Sequence variants of a minibinder against a Rheinheimera antitoxin protein

The target was the antitoxin Xre/MbcA/ParS-like toxin-binding domain-containing protein from Rheinheimera.

Target sequence: MATTYQTIPCQTMSVKTVSDACAVSTAVFANKRSYLQLVRDGVSGDKVKTLLQWLPELKPVLVIALSISAANISRLYKGTLPSHQAEPVLDMLQLICRAEQLFGTEMARQWLNSPMPALSGDKPIALFDSFVGRKMVADVLQAIEFGDFS

Starting minibinder: MITPEELKEKIKNLPIKDATKSINEFLSDAYELAEKTDGLSSPAFKSDMDGVKAAFKNYLEVQAAKQ

The predicted pose of the binder on its target:
Amino acid sequence: MATTYQTIPCQTMSVKTVSDACAVSTAVFANKRSYLQLVRDGVSGDKVKTLLQWLPELKPVLVIALSISAANISRLYKGTLPSHQAEPVLDMLQLICRAEQLFGTEMARQWLNSPMPALSGDKPIALFDSFVGRKMVADVLQAIEFGDFS
Amino acid sequence: MITPEELKEKIKNLPIKDATKSINEFLSDAYELAEKTDGLSSPAFKSDMDGVKAAFKNYLEVQAAKQ
Repeated sequence: MATTYQTIPCQTMSVKTVSDACAVSTAVFANKRSYLQLVRDGVSGDKVKTLLQWLPELKPVLVIALSISAANISRLYKGTLPSHQAEPVLDMLQLICRAEQLFGTEMARQWLNSPMPALSGDKPIALFDSFVGRKMVADVLQAIEFGDFS
Repeated sequence: MITPEELKEKIKNLPIKDATKSINEFLSDAYELAEKTDGLSSPAFKSDMDGVKAAFKNYLEVQAAKQ
């Protein structure tokens, strides 16, 4: 049928998501046992490199969230992040993936960088430096995803 | 506060930065209204959040069609 090929994505441009670039299946975030195991095992530090390539504005946030100097961030790339660094990195990645699922990759990047009056004028990405800040962003995403406040 | 349909029409021809700004303003207005009225668990707030999701989806479809 001539119309059937129109239901197939016809994009000529490859759009790479952050989850694809980080080699992390988004399904892992839905399975709490798998997610816990990934945090405990640690993650490759190249996920930090990939995040900074996608969102360079994360650098000052990672300095705080990972308790590391800006000069030392690139030293993480070759190693394995211990659980206390893996947890916030994976939490940031989950939030980015959720935004990409709602808005597409390009608009998600803009949204994360756009000040919100409901967040007291902060950009969502600026709130990634602490657990509480990331929970505030997660609550906004959940409200849009399900129309409910969590 | 504008309606979700007014938001959808307002943003459909805007550059992505301006569309995102308008959506964030709508989000903030919806939060403020809900906090002053029936709360964030109300049907009205849920309707506004569904409207935000629909406005994002419509914007992306309109932009894709222009390429």

All structures and effects on binding described here were computed, and none was measured.

Mutant 1. The starting binder, as the first working design, received methionine in place of Asn24 and valine in place of Tyr31, both in helix 2. Asn24 had hydrogen-bonded to target Trp111 and rested against Met116, while Tyr31 had grazed target Ala118, Asp139, Val140 and Ala143. The pair was predicted to be deleterious, and the binder could not be placed reliably. Loss of the hydrogen bond was a plausible cause, although the edits were not separated.

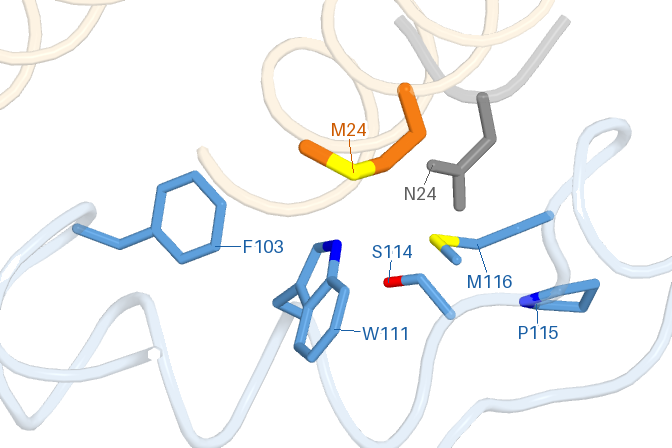
Methionine (orange) in place of binder Asn24 (gray), with target residues including Trp111, Pro115 and Met116 in blue. Each close-up shows one of several predicted models, with close polar atoms joined by dashes; the description keeps to bonds found in a majority of the models.

Mutant 2. Isoleucine was put in place of Thr20, a helix 2 residue lying against target Gln110 and Trp111. The modelled interface improved greatly, and the edit entered the working design. Ile20 kept those neighbours and also reached target Met107, suggesting that a larger, nonpolar branched side chain suited this mostly hydrophobic patch. Elsewhere, binder Leu60 met target Met107, binder Asn24 gained a hydrogen bond to the backbone of target Pro115, and binder Ser28 lost its bond to the backbone of target Ala118.

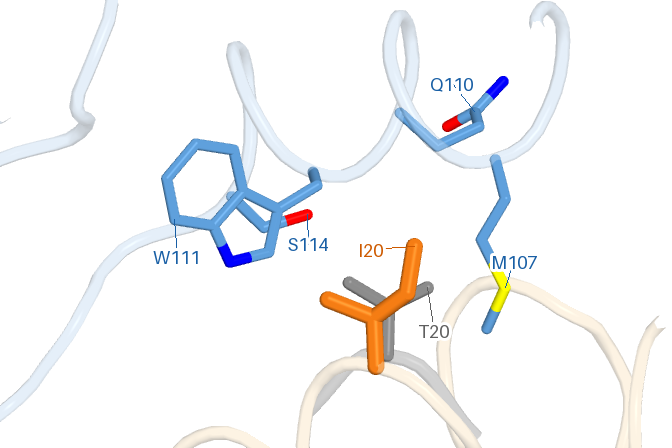
Isoleucine in place of Thr20, beside target Met107, Gln110, Trp111 and Ser114.

Mutant 3. Leucine in place of Asn24 was combined with methionine in place of Lys46, in helix 3. Asn24 had engaged target Trp111, Pro115 and Met116, and Lys46 had touched target Gly147 and Phe149. The combination was predicted to be strongly deleterious. No dependable binding arrangement emerged. Leucine's side chain cannot form asparagine's hydrogen bonds, which may have mattered, but the other edit could also have contributed.

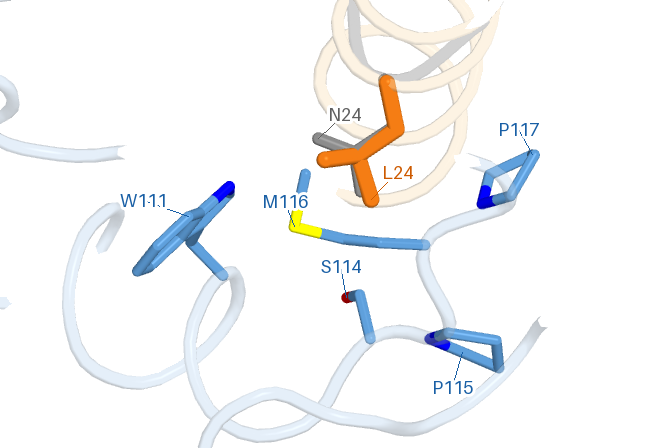
Leucine in place of Asn24, overlaid on the earlier design's pose near target Trp111, Pro115 and Met116.

Mutant 4. This mutant carried leucine in place of Met49, which had contacted target Ala143 and Ile144 from helix 3. The modelled interface deteriorated sharply, leaving the binder's position uncertain. Both side chains are hydrophobic, so methionine's reach and flexibility were the likelier requirements.

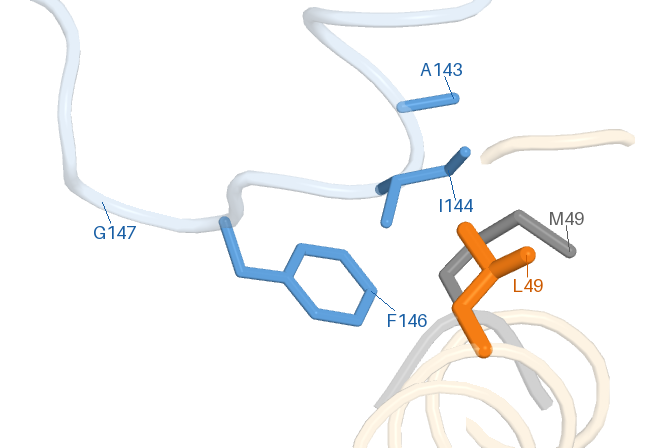
Leucine in place of Met49, with target Ala143, Ile144, Phe146 and Gly147.

Mutant 5. Leucine was introduced in place of Ile16, a helix 2 residue next to target Glu106, Met107 and Gln110. A large deleterious effect was predicted. Leu16 touched the same target residues, so the contacts did not explain the result; the shifted branch point may have fitted them less well.

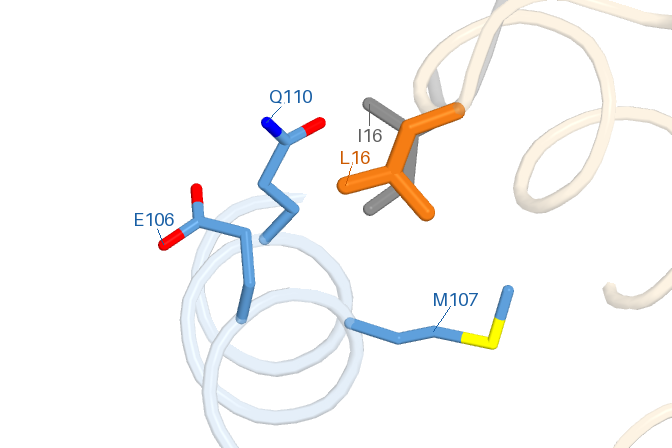
Leucine in place of Ile16, beside target Glu106, Met107 and Gln110.

Mutant 6. The edit was isoleucine in place of Met49, the neighbour of target Ala143 and Ile144. It was predicted to be highly deleterious, and the complex was too uncertain for contacts to be assigned. As with leucine, a shorter, branched side chain appeared to be a poor substitute for methionine.

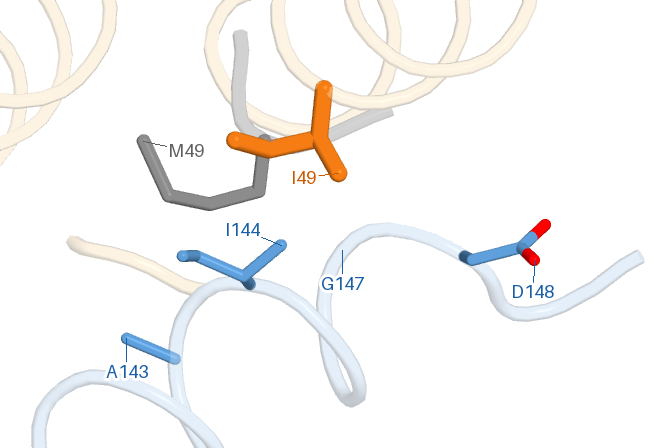
Isoleucine in place of Met49, with target Ala143, Ile144, Gly147 and Asp148.

Mutant 7. Tryptophan was tested in place of Ile16, which had lain against target Glu106, Met107 and Gln110. The modelled interface deteriorated severely, with no well-defined placement of the binder. The indole ring may have been too bulky. Together with the leucine result, this suggested that the site depended on shape as well as hydrophobicity.

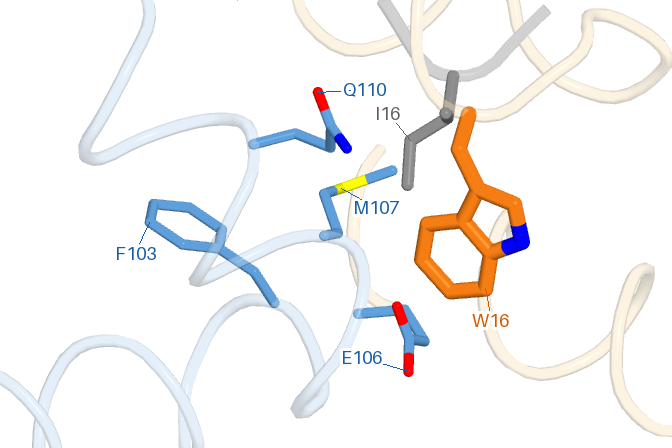
Tryptophan in place of Ile16, near target Phe103, Glu106, Met107 and Gln110.

Mutant 8. Aspartate was put in place of Glu25, a helix 2 residue without a consistent target partner. The edit was predicted to be beneficial and joined Ile20 in the working design. Asp25 only brushed target Pro117, and binder Ile16 lost contact with target Glu106. The side chain had been shortened with its charge preserved, but these small contact changes did not account for the gain.

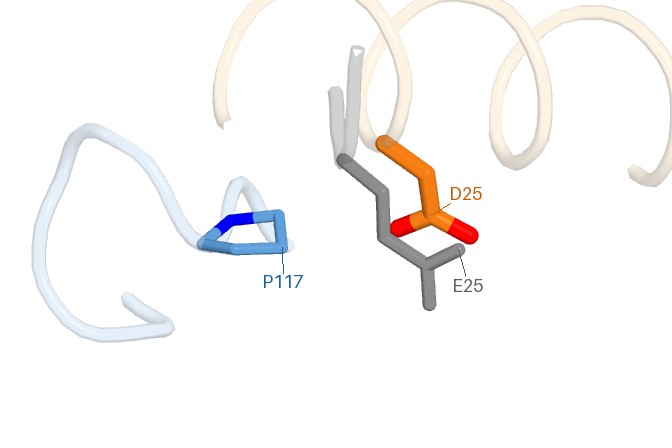
Aspartate in place of Glu25, near target Pro117.

Mutant 9. This mutant had asparagine in place of Leu27, which had bridged target Met116 and Ile144 from helix 2. The prediction was strongly deleterious, and no reliable complex was obtained. A polar amide was probably ill suited to these nonpolar side chains, which offer little compensation for the water it must shed.

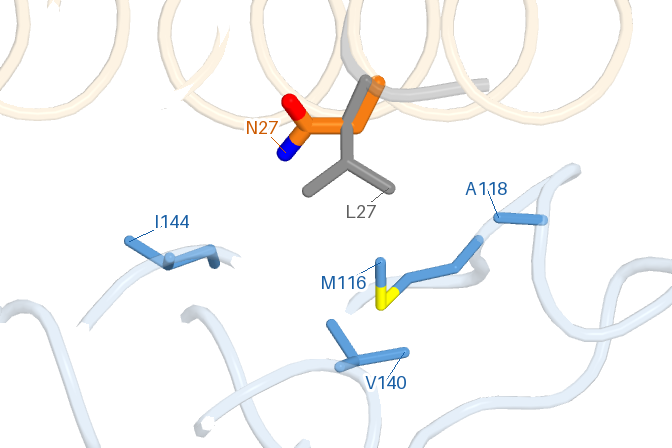
Asparagine in place of Leu27, superimposed on the earlier design's pose with target Met116, Ala118, Val140 and Ile144.

Mutant 10. Isoleucine in place of Tyr31 was paired with lysine in place of Val52, in helix 3. Tyr31 had lightly touched target Ala118, Asp139, Val140 and Ala143, and Val52 had rested on target Ile144. The modelled interface deteriorated greatly. Ile31 contacted target Val140, Lys52 found no stable partner, and the binder shifted. Its Ile2 and Pro4 met target Phe146 and its Leu7 met target Phe103, while its Ser28 left target Pro117 and Ala118 and its Lys46 left target Gly147. A charge beside Ile144 could have driven this, although neither edit was tested alone.

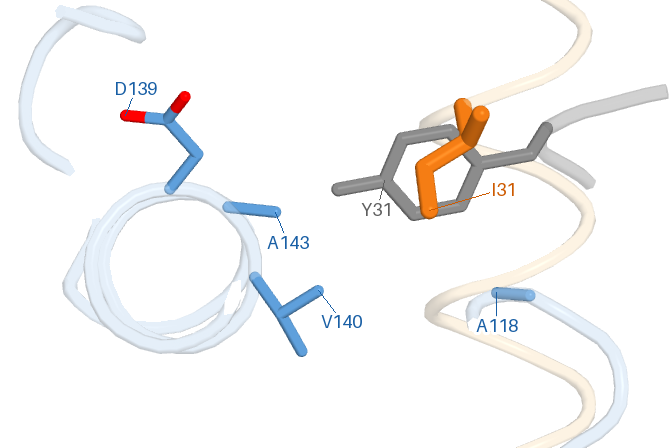
Isoleucine in place of Tyr31, with target Ala118, Asp139, Val140 and Ala143.

Mutant 11. Tyrosine was introduced in place of Val52, whose partner had been target Ile144. The edit was predicted to be very deleterious, and the binding mode became uncertain. The site seemed to prefer a compact nonpolar residue, consistent with the mutant containing Lys52.

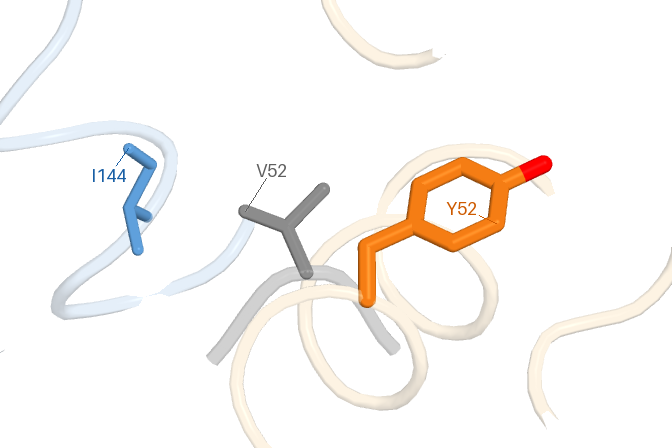
Tyrosine in place of Val52, overlaid on the earlier design's pose beside target Ile144.

Mutant 12. Helix 3 received valine in place of Met49 and isoleucine in place of Leu60. Met49 had contacted target Ala143, Ile144 and Gly147, and Leu60 had contacted target Phe103 and Met107. Marked deterioration of the modelled interface followed, without a trustworthy placement. Valine's short reach fitted the earlier pattern at position 49, while the effect of Ile60 itself remained unknown.

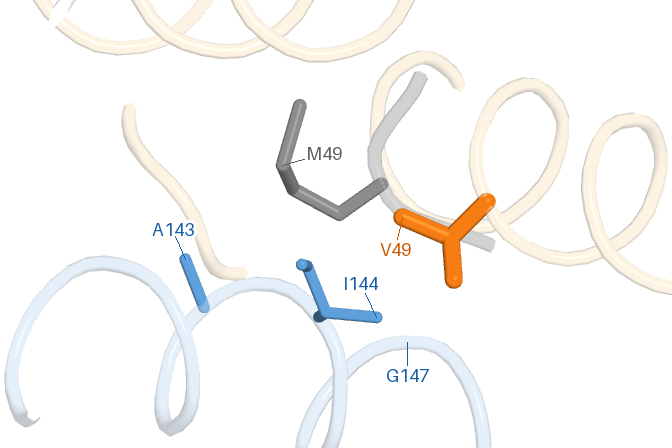
Valine in place of Met49, with target Ala143, Ile144 and Gly147.

Mutant 13. Isoleucine was put in place of Gln67, the binder's C-terminal residue, which had made no persistent contact with the target. This was predicted to be strongly deleterious. Ile67 likewise had no regular partner, and binder Ile16 regained contact with target Glu106. Neither observation explained the loss.

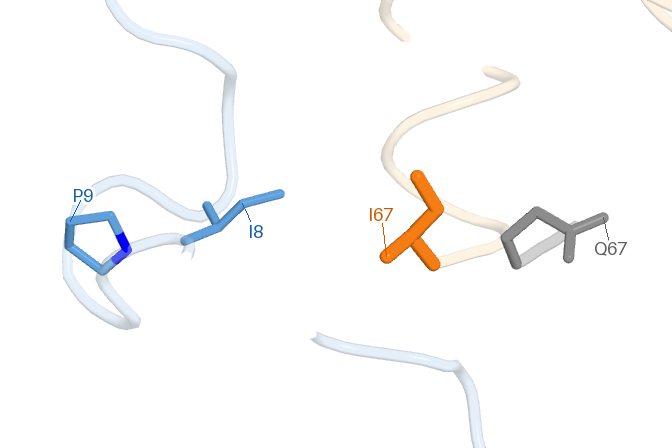
Isoleucine in place of Gln67, with target Ile8 and Pro9.

Mutant 14. The edit was valine in place of Asn24, which had hydrogen-bonded to target Trp111 and touched Met116. The modelled interface deteriorated sharply, and the binder's orientation was unresolved. This mutant isolated position 24. Like methionine and leucine, valine lacks an amide, supporting the inference that asparagine's hydrogen bonding helped to locate the binder.

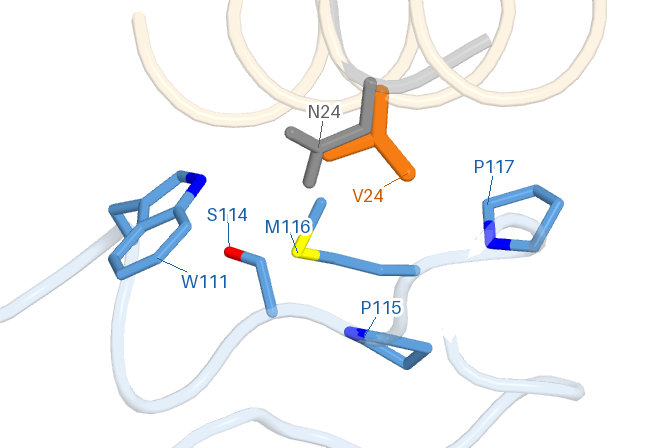
Valine in place of Asn24, superimposed on the earlier design's pose near target Trp111, Pro115 and Met116.

Mutant 15. Tryptophan was introduced in place of both Tyr31 and Met49. The former had skimmed target Ala118, Asp139, Val140 and Ala143, and the latter had lain against target Ala143, Ile144 and Gly147. The pair was predicted to be highly deleterious and gave no convincing complex. A rigid ring may have crowded the space occupied by methionine, but Trp31 could have shared the responsibility.

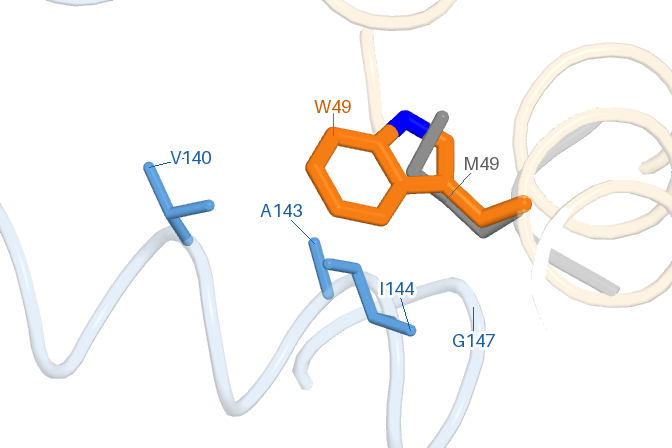
Tryptophan in place of Met49, overlaid on the earlier design's pose with target Val140, Ala143, Ile144 and Gly147.

Mutant 16. Valine was tested in place of Gln67, the terminal residue with no lasting target contact. A large deleterious effect was predicted, and the binder could not be positioned with confidence. Both branched hydrophobic replacements here had therefore fared poorly, for reasons the contacts did not reveal.

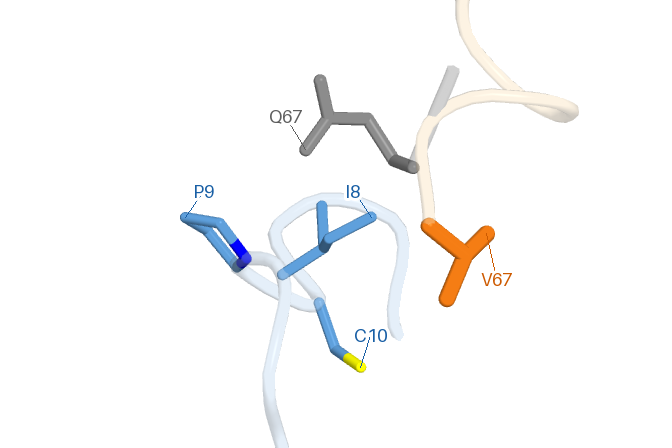
Valine in place of Gln67, superimposed on the earlier design's pose with target Ile8, Pro9 and Cys10.

Mutant 17. Glutamine was put in place of Gly39, which lay in the loop between helices 2 and 3 and had no regular target partner. The modelled interface deteriorated greatly. Gln39 also stayed clear of the target, and binder Ser28 regained its hydrogen bond to the backbone of target Ala118. The contacts offered no explanation, though the loop may have needed backbone angles that glycine adopts more readily.

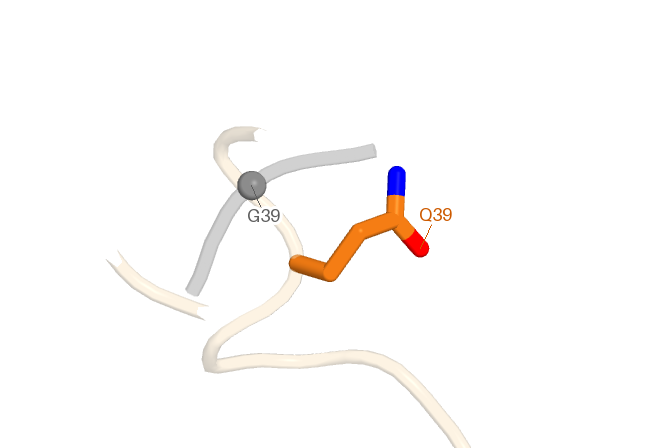
Glutamine in place of Gly39, with no target residue near enough to be shown.

Mutant 18. Isoleucine was introduced in place of both Leu27 and Phe56. Leu27 had touched target Met116 and Ile144, and Phe56, in helix 3, had touched target Phe103 and Met107. The pair was predicted to be strongly beneficial, and both edits were retained. Ile27 kept leucine's partners, whereas Ile56 kept only Phe103. Binder Ile16 regained target Glu106, binder Lys53 ceased packing against target Ile144 and Glu145, and binder Leu60 left target Met107. The helices may have seated better, but the contacts did not clearly explain the gain, and neither edit could be credited alone.

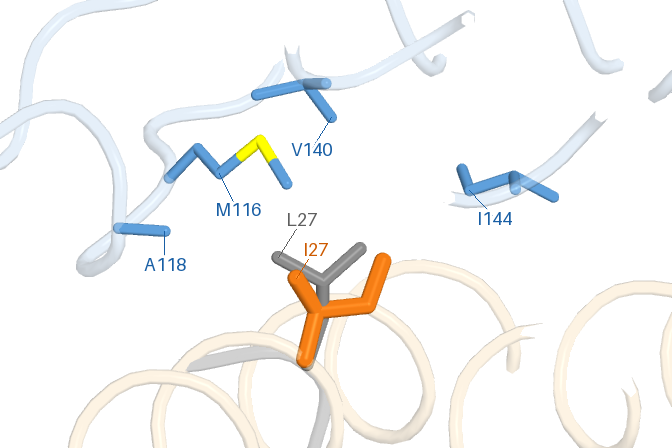
Isoleucine in place of Leu27, with target Met116, Ala118, Val140 and Ile144.

Mutant 18 was the best design overall, with a confidently modelled interface that was greatly improved over the start. It carried isoleucine in place of Thr20, Leu27 and Phe56, and aspartate in place of Glu25.

Final sequence: MITPEELKEKIKNLPIKDAIKSINDFISDAYELAEKTDGLSSPAFKSDMDGVKAAIKNYLEVQAAKQ

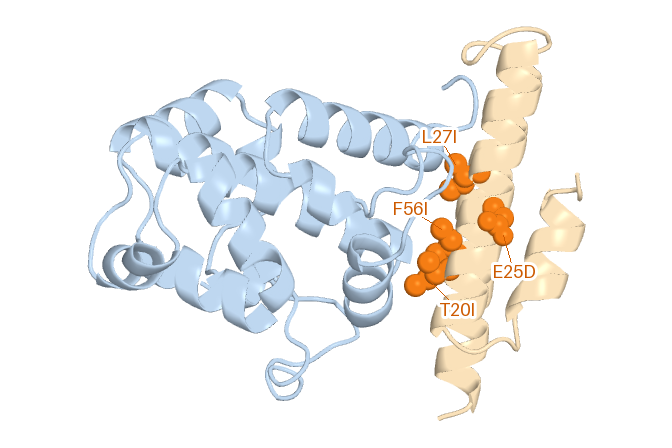
The final complex, with the target in pale blue, the binder in pale orange and side chains differing from the start as orange spheres.

The predictions favored a closely fitted, largely hydrophobic binder face with a polar anchor at Asn24, which hydrogen-bonded to target Trp111 and the backbone of target Pro115. Along the same helix, they favored isoleucine at positions 16 and 20, against the target surface around Met107 and Gln110, and an aliphatic residue at position 27, against target Met116 and Ile144. Binder Ser28 and Tyr31 bordered target Ala118, and aspartate was preferred to glutamate at the peripheral position 25.

On helix 3, the predictions favored flexible methionine at position 49 and compact valine at position 52, both against target Ile144. Binder Ile56, favored in combination with Ile27, joined Leu60 against target Phe103. Binder Phe45, Lys46, Lys53 and Tyr59 completed the interface, with Lys53 hydrogen-bonded to the backbone of target Glu145, but their individual requirements were not tested. The edits to avoid, by these predictions, were nonpolar residues at 24, a polar residue at 27, leucine or tryptophan at 16, branched or bulky residues at 49, and large or possibly charged residues at 52. Outside the interface, the predictions favored keeping Gly39 and Gln67.